# Design review of a minibinder against Sgf29

The target was the SGF29 C-terminal domain of the SAGA complex subunit Sgf29 from *Schizosaccharomyces pombe*.

Target sequence: NTVTFTPGMSVAFKLPYTRHNEGGDWIQCIIIKVTGEGAKQRFEVQDPEPDDDGNAGQIYKTTANHLIQIPAKGTPLPPISPKTNVLARYPETTTFYRAEVIRTLPDGSCKLRFEGEEEVGKETVVERHLVLEYNG

Starting binder sequence: MRIRITNRYEKDPEGDPYPVFAVYVYDENGKLVRIIYINRNILDLKFAGLSPIQKHERVKEYIEELLR

Computed backbone of the complex, before any changes:
């Protein structure tokens, strides 16, 4: 399925790796500019959080393979099967991490087990639109 | 007090990017009162072997203790 990325759309954006092997995190951003067509499309995405001075957040230039659409709240979305590996926004952050779906709750939210939790068996509830299917 | 952590890059004096946690601190009314930057390279030296989520939790604990 092809996603058409447009300005104003919320996305999870994959931060590039640094030379110290830091990076690869998926952070929430907003698309602010699209240039080019087809496979040559380029995007500018902006961290919506302001800096210390209250100035607009950092802008990154990227390509479609480093973006995953974050559906708007309230978008009808199919449930995700148990044991599916996903990216989900971790509570109190704007960062998406790998998690395994345990089940969909009656209100449509997902009960997940995040990868790397210190507490064994910890389950976290995340709203469905913040749970992204990810192939890699 | 409520906090929100985002991952981003800052630049050192030579223009090279380095990763940080930017910790946004909000009061009970939702007003942003402070942004705290934590250098993740230094954090990695201190907390070697922790997953990204474990590092978030350590940072949260540190900030909560600092702001008490």
């Amino acid at each position: 399925n092809t996603v058409t990325f447009t300005p104003g759309m919320s996305v999870a954006f994959k931060l590039p790796y640094t030379r110290h092997n830091e990076g690869g995190d998926w952070i929430q951003c907003i698309i602010i500019k699209v240039t080019g067509e087809g496979a040559k499309q380029r995007f500018e995405v902006q961290d919506p959080e302001p800096d210390d001075d209250g100035n607009a957040g950092q802008i990154y230039k990227t390509t479609a393979n480093h973006l995953i659409q974050i559906p708007a709240k309230g978008t009808p979305l199919p449930p995700i099967s148990p044991k599916t590996n996903v990216l989900a926004r971790y509570p109190e952050t704007t960062t998406f991490y790998r998690a395994e779906v345990i089940r969909t709750l009656p209100d449509g939210s997902c009960k997940l087990r995040f990868e790397g939790e210190e507490e064994v068996g910890k389950e976290t509830v995340v709203e469905r639109h913040l749970v992204l299917e990810y192939n890699g | 007090m409520r906090i929100r952590i985002t991952n981003r890059y800052e630049k050192d004096p030579e223009g090279d990017p380095y990763p940080v946690f930017a910790v946004y601190v909000y009061d009970e009314n939702g007003k942003l009162v402070r942004i705290i930057y934590i250098n993740r390279n230094i954090l990695d030296l201190k907390f070697a072997g922790l997953s990204p989520i474990q590092k978030h939790e350590r940072v949260k604990e540190y900030i909560e203790e600092l702001l008490r």

Every statement about binding rests on a predicted score for the interface, and the structures were likewise computed rather than measured.

## Round 1: Y9V + P19R + Q54T + H56Q

In the starting binder, Tyr9 lay against the target's Leu15, Pro16 and Thr18. Binder Pro19 met target Glu22, binder Gln54 met target Glu118, and binder His56 met target Thr93 and Tyr97.

Predicted binding was essentially unchanged, and the starting design remained the running best. The new Arg19 formed a salt bridge with target Asp25, while binder Asn7 lost its hydrogen bond to that residue. Binder Gln56 preserved a hydrogen bond to target Tyr97. Gains and losses may have cancelled.

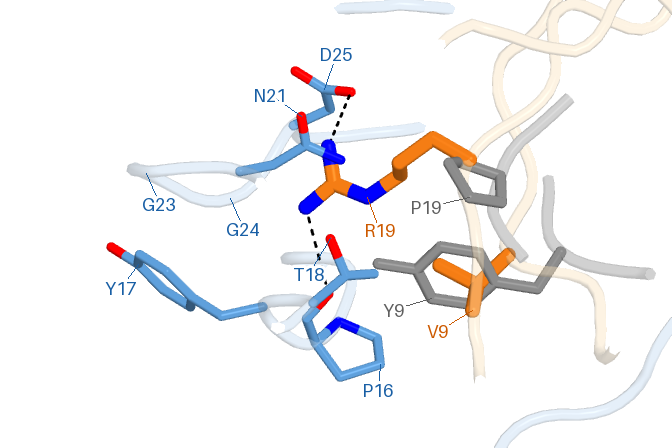
Y9V and P19R, with old side chains in gray, new ones in orange, and target residues including Pro16, Thr18 and Asp25 in blue. Dashes in these pictures mark polar contacts in a single prediction; the text counts only contacts that most of the models share.

## Round 2: I3H + Y37W + D44K

Binder Ile3 grazed target Glu92, and Tyr37, on the binder's third strand, hydrogen-bonded to target Asp52. Asp44, on its first helix, sat near the like-charged target Glu22.

The calculation disfavored the variant. No reliable bound arrangement emerged, so contacts could not explain the loss.

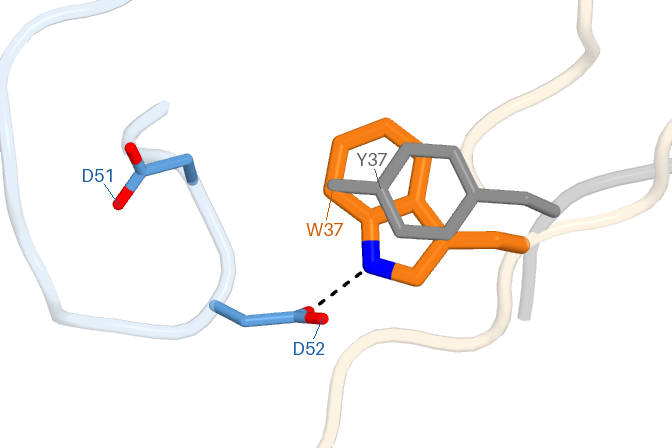
Y37W beside target Asp51 and Asp52.

## Round 3: N7D + E64K

Asn7, on the binder's first strand, hydrogen-bonded to target Asp25 and rested against target Thr95. Binder Glu64 had no lasting contact.

The design was slightly inferior by the score and could not be placed on the target with confidence. Repulsion between the new aspartate and target Asp25 was a possible but unconfirmed cause.

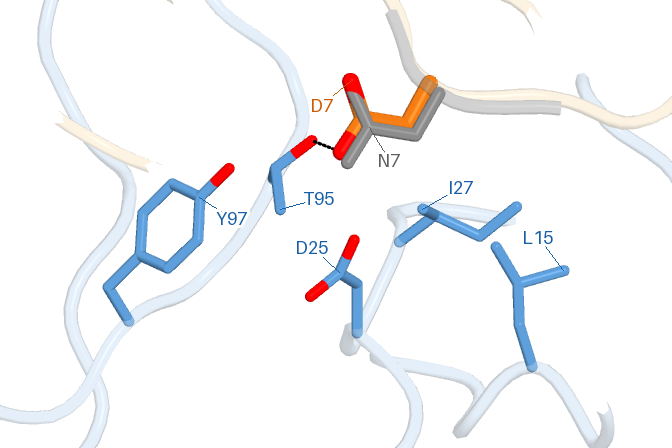
N7D with target Asp25, Thr95 and Tyr97.

## Round 4: R8V + D16N + F21Y + Y37R

Binder Arg8 brushed a patch that included target Asp47 and Glu49, and binder Tyr37 hydrogen-bonded to target Asp52. The binder's Asp16 and Phe21 had no steady partners across the interface.

This combination was less likely to bind, by the model. Its placement was uncertain, and no single substitution could be blamed.

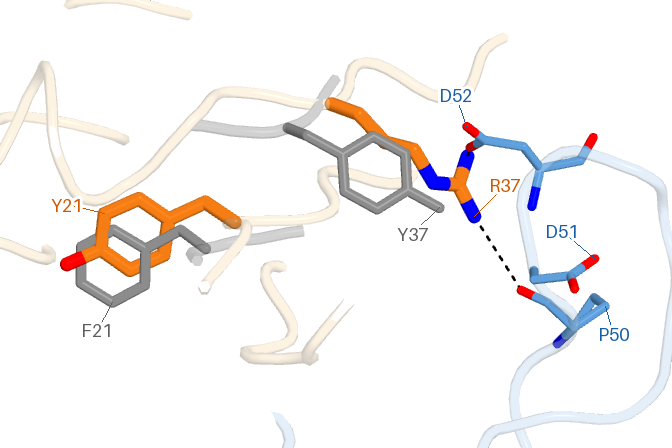
Y37R and F21Y with target Pro50, Asp51 and Asp52.

## Round 5: E57K + K60R

On the binder's second helix, Glu57 hydrogen-bonded to target Tyr90, and Lys60 formed a salt bridge with target Glu92.

The calculation showed no real preference, so the starting design stayed. The new Lys57 paired with target Glu117 but also approached the positive target Lys122, which may have offset the attraction. Binder Arg60 kept the salt bridge that lysine had made.

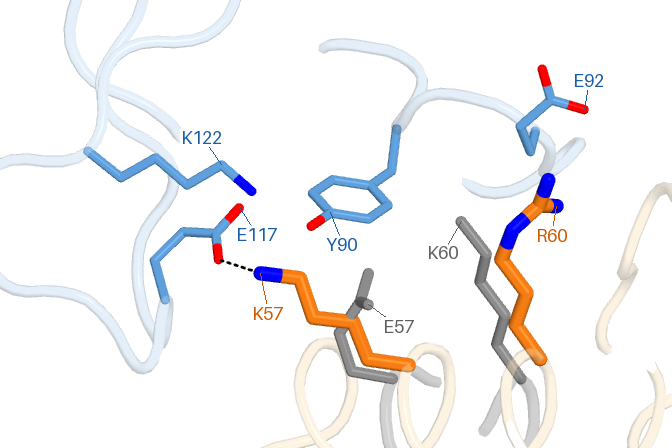
E57K and K60R with target Tyr90, Glu92, Glu117 and Lys122.

## Round 6: Y24V + E57K

Tyr24, on the binder's second strand, lay over target Glu49 and Pro50 and hydrogen-bonded to the proline's backbone. Binder Glu57 bonded to target Tyr90.

Predicted binding was stronger, and this became the running best. The smaller Val24 still touched target Pro50, while binder Arg4 and Thr6 gained packing against target Glu49. Binder Lys57 showed no salt bridge here. Since E57K had brought no gain alongside K60R, trimming the tyrosine plausibly let the first strand settle closer, though Y24V was never tested alone.

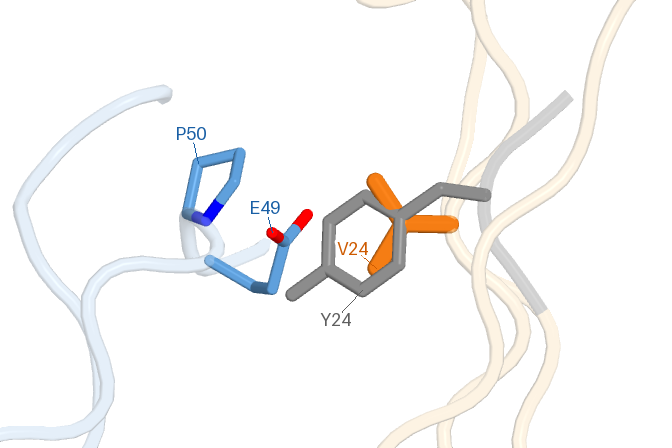
Y24V beside target Glu49 and Pro50.

## Round 7: T6V + Y26R + H56L

Binder Thr6 hydrogen-bonded to target Asp47 and Thr94, and binder Tyr26 to target Glu49. Binder His56 sat against target Thr93 and Tyr97, with a hydrogen bond to the latter.

The variant was far superior by the score, and all three substitutions were carried forward. The new Leu56 nestled among target Tyr90, Thr93 and Tyr97, where aromatic rings would suit a nonpolar side chain. Binder Arg26 formed a salt bridge with target Glu49, against which binder Val6 also rested. Better burial and charge pairing may both have contributed.

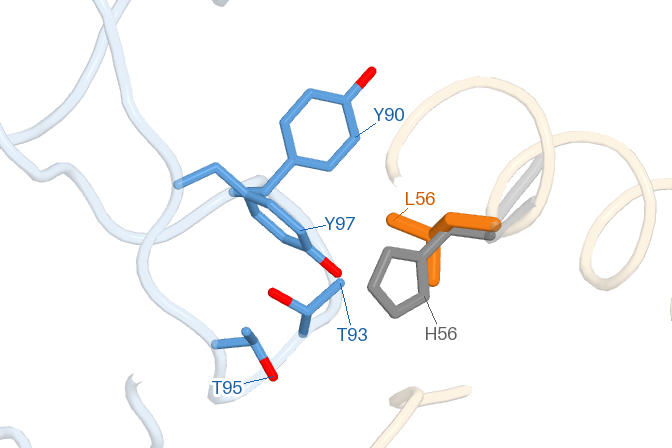
H56L among target Tyr90, Thr93, Thr95 and Tyr97.

## Round 8: V6T + E10A + V33L + L56E

Binder Val6 touched target Glu49, and binder Glu10 lay near target Asp52. Binder Val33 had no regular contact, while binder Leu56 met target Tyr90, Thr93 and Tyr97.

Predicted binding was far weaker. The new Glu56 hydrogen-bonded to target Tyr97 but no longer reached Tyr90 or Thr93, and binder Thr6 regained its bond to target Thr94. Stripping water from a carboxylate at this aromatic site was a likely cost, although the other substitutions may have added to it.

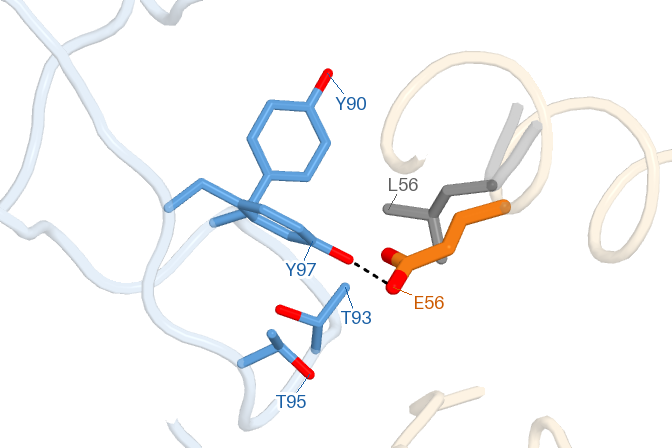
L56E with target Tyr90, Thr93 and Tyr97.

## Round 9: R4M + K60R

Binder Arg4 paired with target Glu49 and lay along target Thr93 and Thr94. Binder Lys60 paired with target Glu92.

The design was about as likely to bind, by the model, and was not adopted. The new Met4 kept the threonine contacts without the salt bridge, suggesting that this charge was dispensable. Binder Arg60 added a hydrogen bond to the backbone of target Glu92, which may also have compensated.

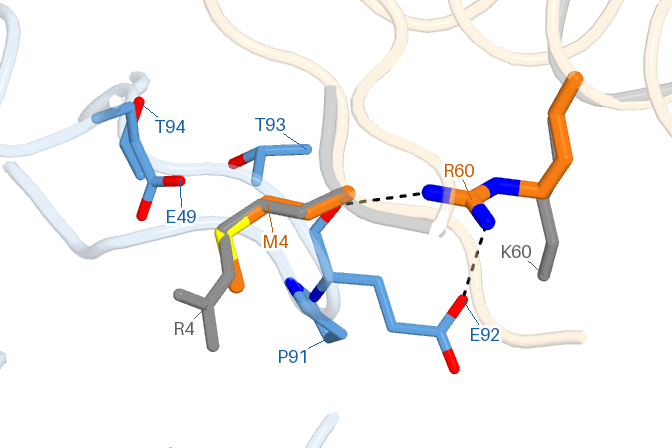
R4M and K60R with target Glu49, Glu92, Thr93 and Thr94.

## Round 10: R4M + I35V + K46I + K60R

Binder Arg4 and Lys60 were again paired with target Glu49 and Glu92, respectively. Binder Ile35 rested on target Pro50 and Asp51, and binder Lys46 had no persistent contact.

The calculation favored this set, which became the running best. Binder Met4 lay along target Glu92 through Thr94, binder Arg60 behaved as before, and binder Val35 additionally reached target Asp52. Comparison with round 9 pointed to I35V, K46I or both, at least in this background. Binder Ile46 made no steady contact that would explain a contribution.

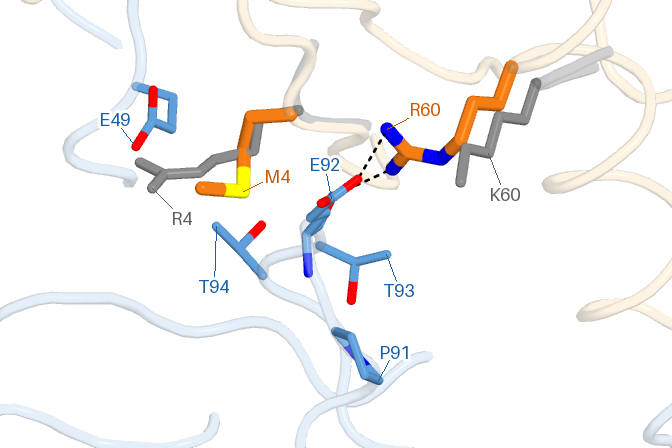
R4M and K60R beside target Glu49 and the stretch from Pro91 to Thr94.

## Round 11: V6T + V24I + R40L

Binder Val6 and Val24 touched target Glu49 and Pro50, respectively. Arg40, on the binder's first helix, formed a salt bridge with target Asp25.

These substitutions were expected to hurt slightly. The new Leu40 lost hold of the target, binder Ile24 shifted to target Glu49, and binder Thr6 hydrogen-bonded to target Thr94. New hydrogen bonds may have partly covered for the missing salt bridge.

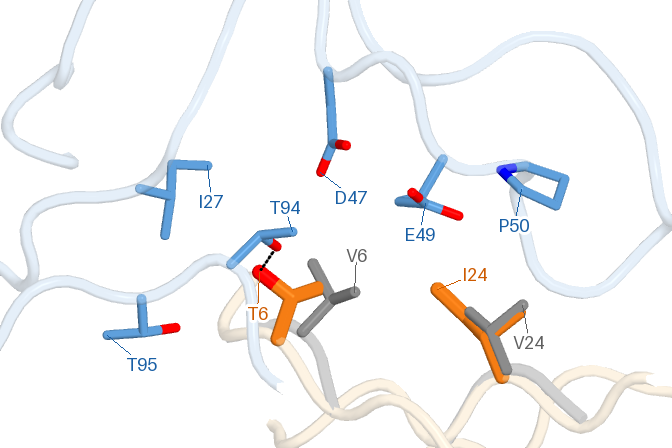
V6T and V24I with target Glu49, Pro50 and Thr94.

## Round 12: I3H + M4S + R60T

All three binder residues met target Glu92: Ile3 marginally, Met4 by packing that extended to target Thr93 and Thr94, and Arg60 through a salt bridge and a bond to its backbone.

The variant was inferior by the score. Each replacement only skimmed the target. Serine and threonine were probably too short to hold this loop, and threonine also lacked the complementary charge.

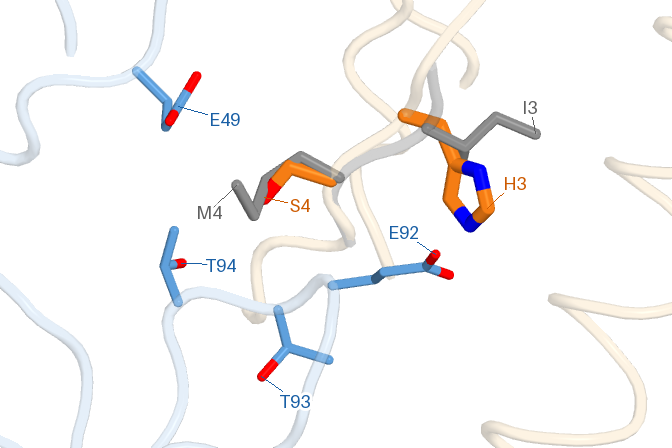
M4S and I3H with target Glu92, Thr93 and Thr94.

## Round 13: Y9L + P17L + Q54H

Binder Tyr9 leaned on target Leu15 and binder Gln54 on target Glu118. Binder Pro17 had no stable contact.

Predicted binding stayed level, and the running best was retained. The new Leu9 spread across target Leu15, Pro16 and Tyr17, and binder His54 hydrogen-bonded to target Glu118. As in round 1, binder positions 9 and 54 seemed to tolerate some variation without benefiting from new contacts.

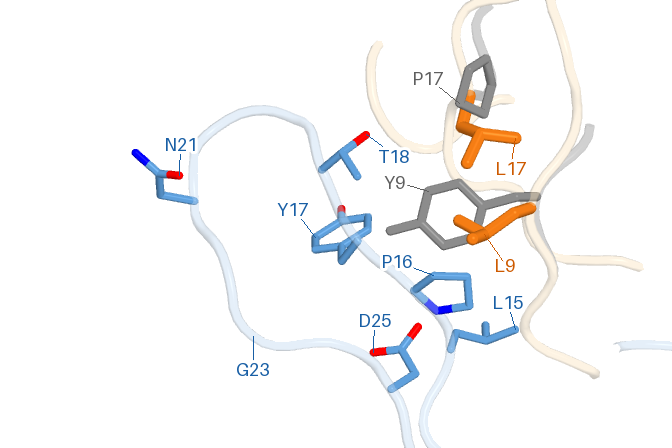
Y9L and P17L with target Leu15, Pro16, Tyr17 and Thr18.

## Round 14: R8T + V23I + K57E

Binder Arg8 now formed a salt bridge with target Asp47 and hydrogen-bonded to the backbone of target Glu49 and Pro50. Binder Lys57 paired with target Glu117, while binder Val23 had no consistent partner.

The design was far less likely to bind, by the model. The new Thr8 bonded only to target Tyr60, and binder Glu57 returned to target Tyr90. Losing salt bridges at separate acidic patches was the probable cause. Given the level result of round 5, losing binder Arg8 may have mattered more, but this was not isolated.

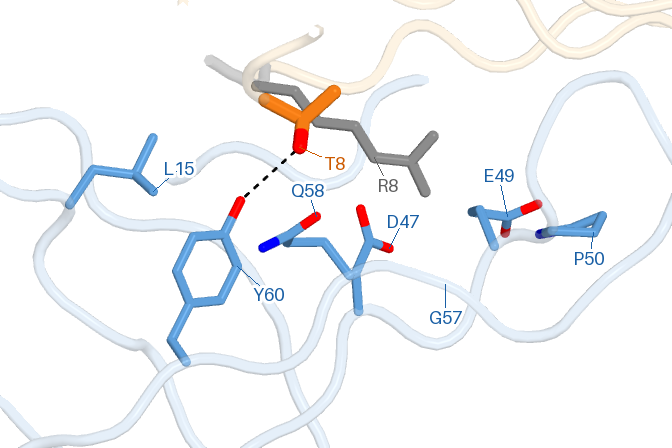
R8T with target Asp47, Glu49, Pro50 and Tyr60.

## Round 15: V6Y + V24N + R26H + Q54P

Binder Val6 touched target Glu49, with which binder Arg26 formed a salt bridge. Binder Val24 and Gln54 rested on target Pro50 and Glu118, respectively.

The calculation strongly disfavored the variant. The new Tyr6 and Asn24 hydrogen-bonded to target Glu49, but binder His26 disengaged, and binder Ile5 lost its backbone bond to target Thr94. The bulky tyrosine may have disturbed the strand pairing, and proline may have strained the binder's second helix.

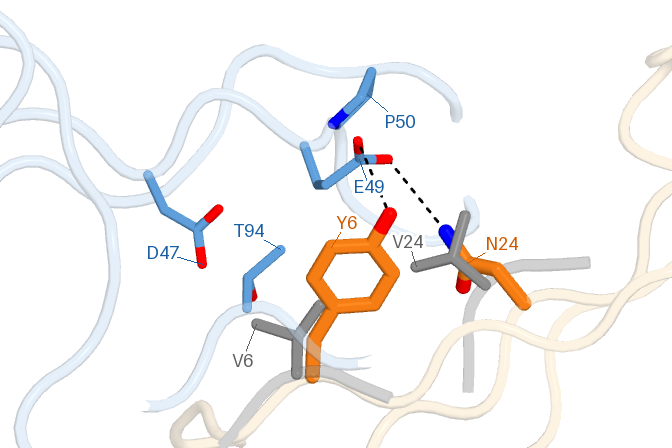
V6Y and V24N with target Asp47, Glu49, Pro50 and Thr94.

## Round 16: V6R + I53L

Binder Val6 lay against target Glu49, and binder Ile53 sat among the rings of target Tyr90, Tyr97 and Phe114.

The pair was expected to hurt greatly. The new Arg6 formed salt bridges with target Asp47 and Glu49, and binder Leu53 touched the same rings as before. However, binder Met4 lost contact with target Glu92 and Thr94, and binder Asn7 lost its bond to target Thr95. Arginine may have displaced the first strand, or leucine may have fitted the rings less well.

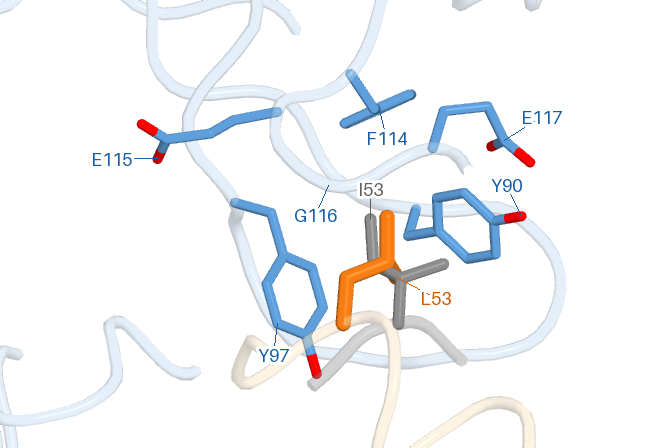
I53L among target Tyr90, Tyr97 and Phe114.

## The resulting design

The overall best came from round 10 and carried R4M + T6V + Y24V + Y26R + I35V + K46I + H56L + E57K + K60R. Its predicted binding was far stronger than that of the starting design, and its interface was modelled with confidence.

Final binder sequence: MRIMIVNRYEKDPEGDPYPVFAVVVRDENGKLVRVIYINRNILDLIFAGLSPIQKLKRVREYIEELLR

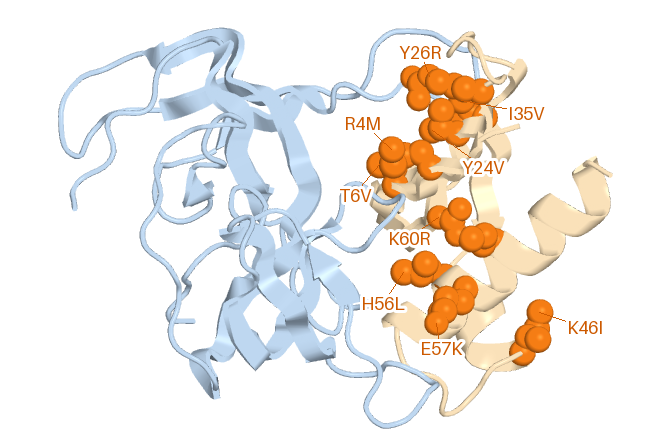
The final complex, with the target in pale blue, the binder in pale orange and substituted side chains as orange spheres.

## What the target wants from a binder

The predictions favored nonpolar side chains on the binder's second helix, with Ile53 and Leu56 against the aromatic cluster of target Tyr90, Tyr97 and Phe114. They also favored a closely seated first strand, with binder Ile5 bonded backbone to backbone with target Glu92 and Thr94, flanked by a long side chain at position 4 and a compact valine at 6. Small nonpolar residues at binder positions 24 and 35 covered target Pro50.

Around this core, the preferred design met acidic residues with long, positive side chains. Binder Arg8, Arg26, Arg40, Lys57, Arg58 and Arg60 paired with target Asp47, Glu49, Asp25, Glu117, Glu118 and Glu92, respectively. Binder positions 9 and 54 allowed some latitude.

The calculation disfavored binders with glutamate at 56, tyrosine or arginine at 6, a short side chain at 8, or short ones at both 4 and 60. These substitutions all came with others, so their individual effects remained inferences. Added salt bridges and hydrogen bonds did not rescue predicted binding in the designs where a bulky residue at 6 accompanied a looser first strand.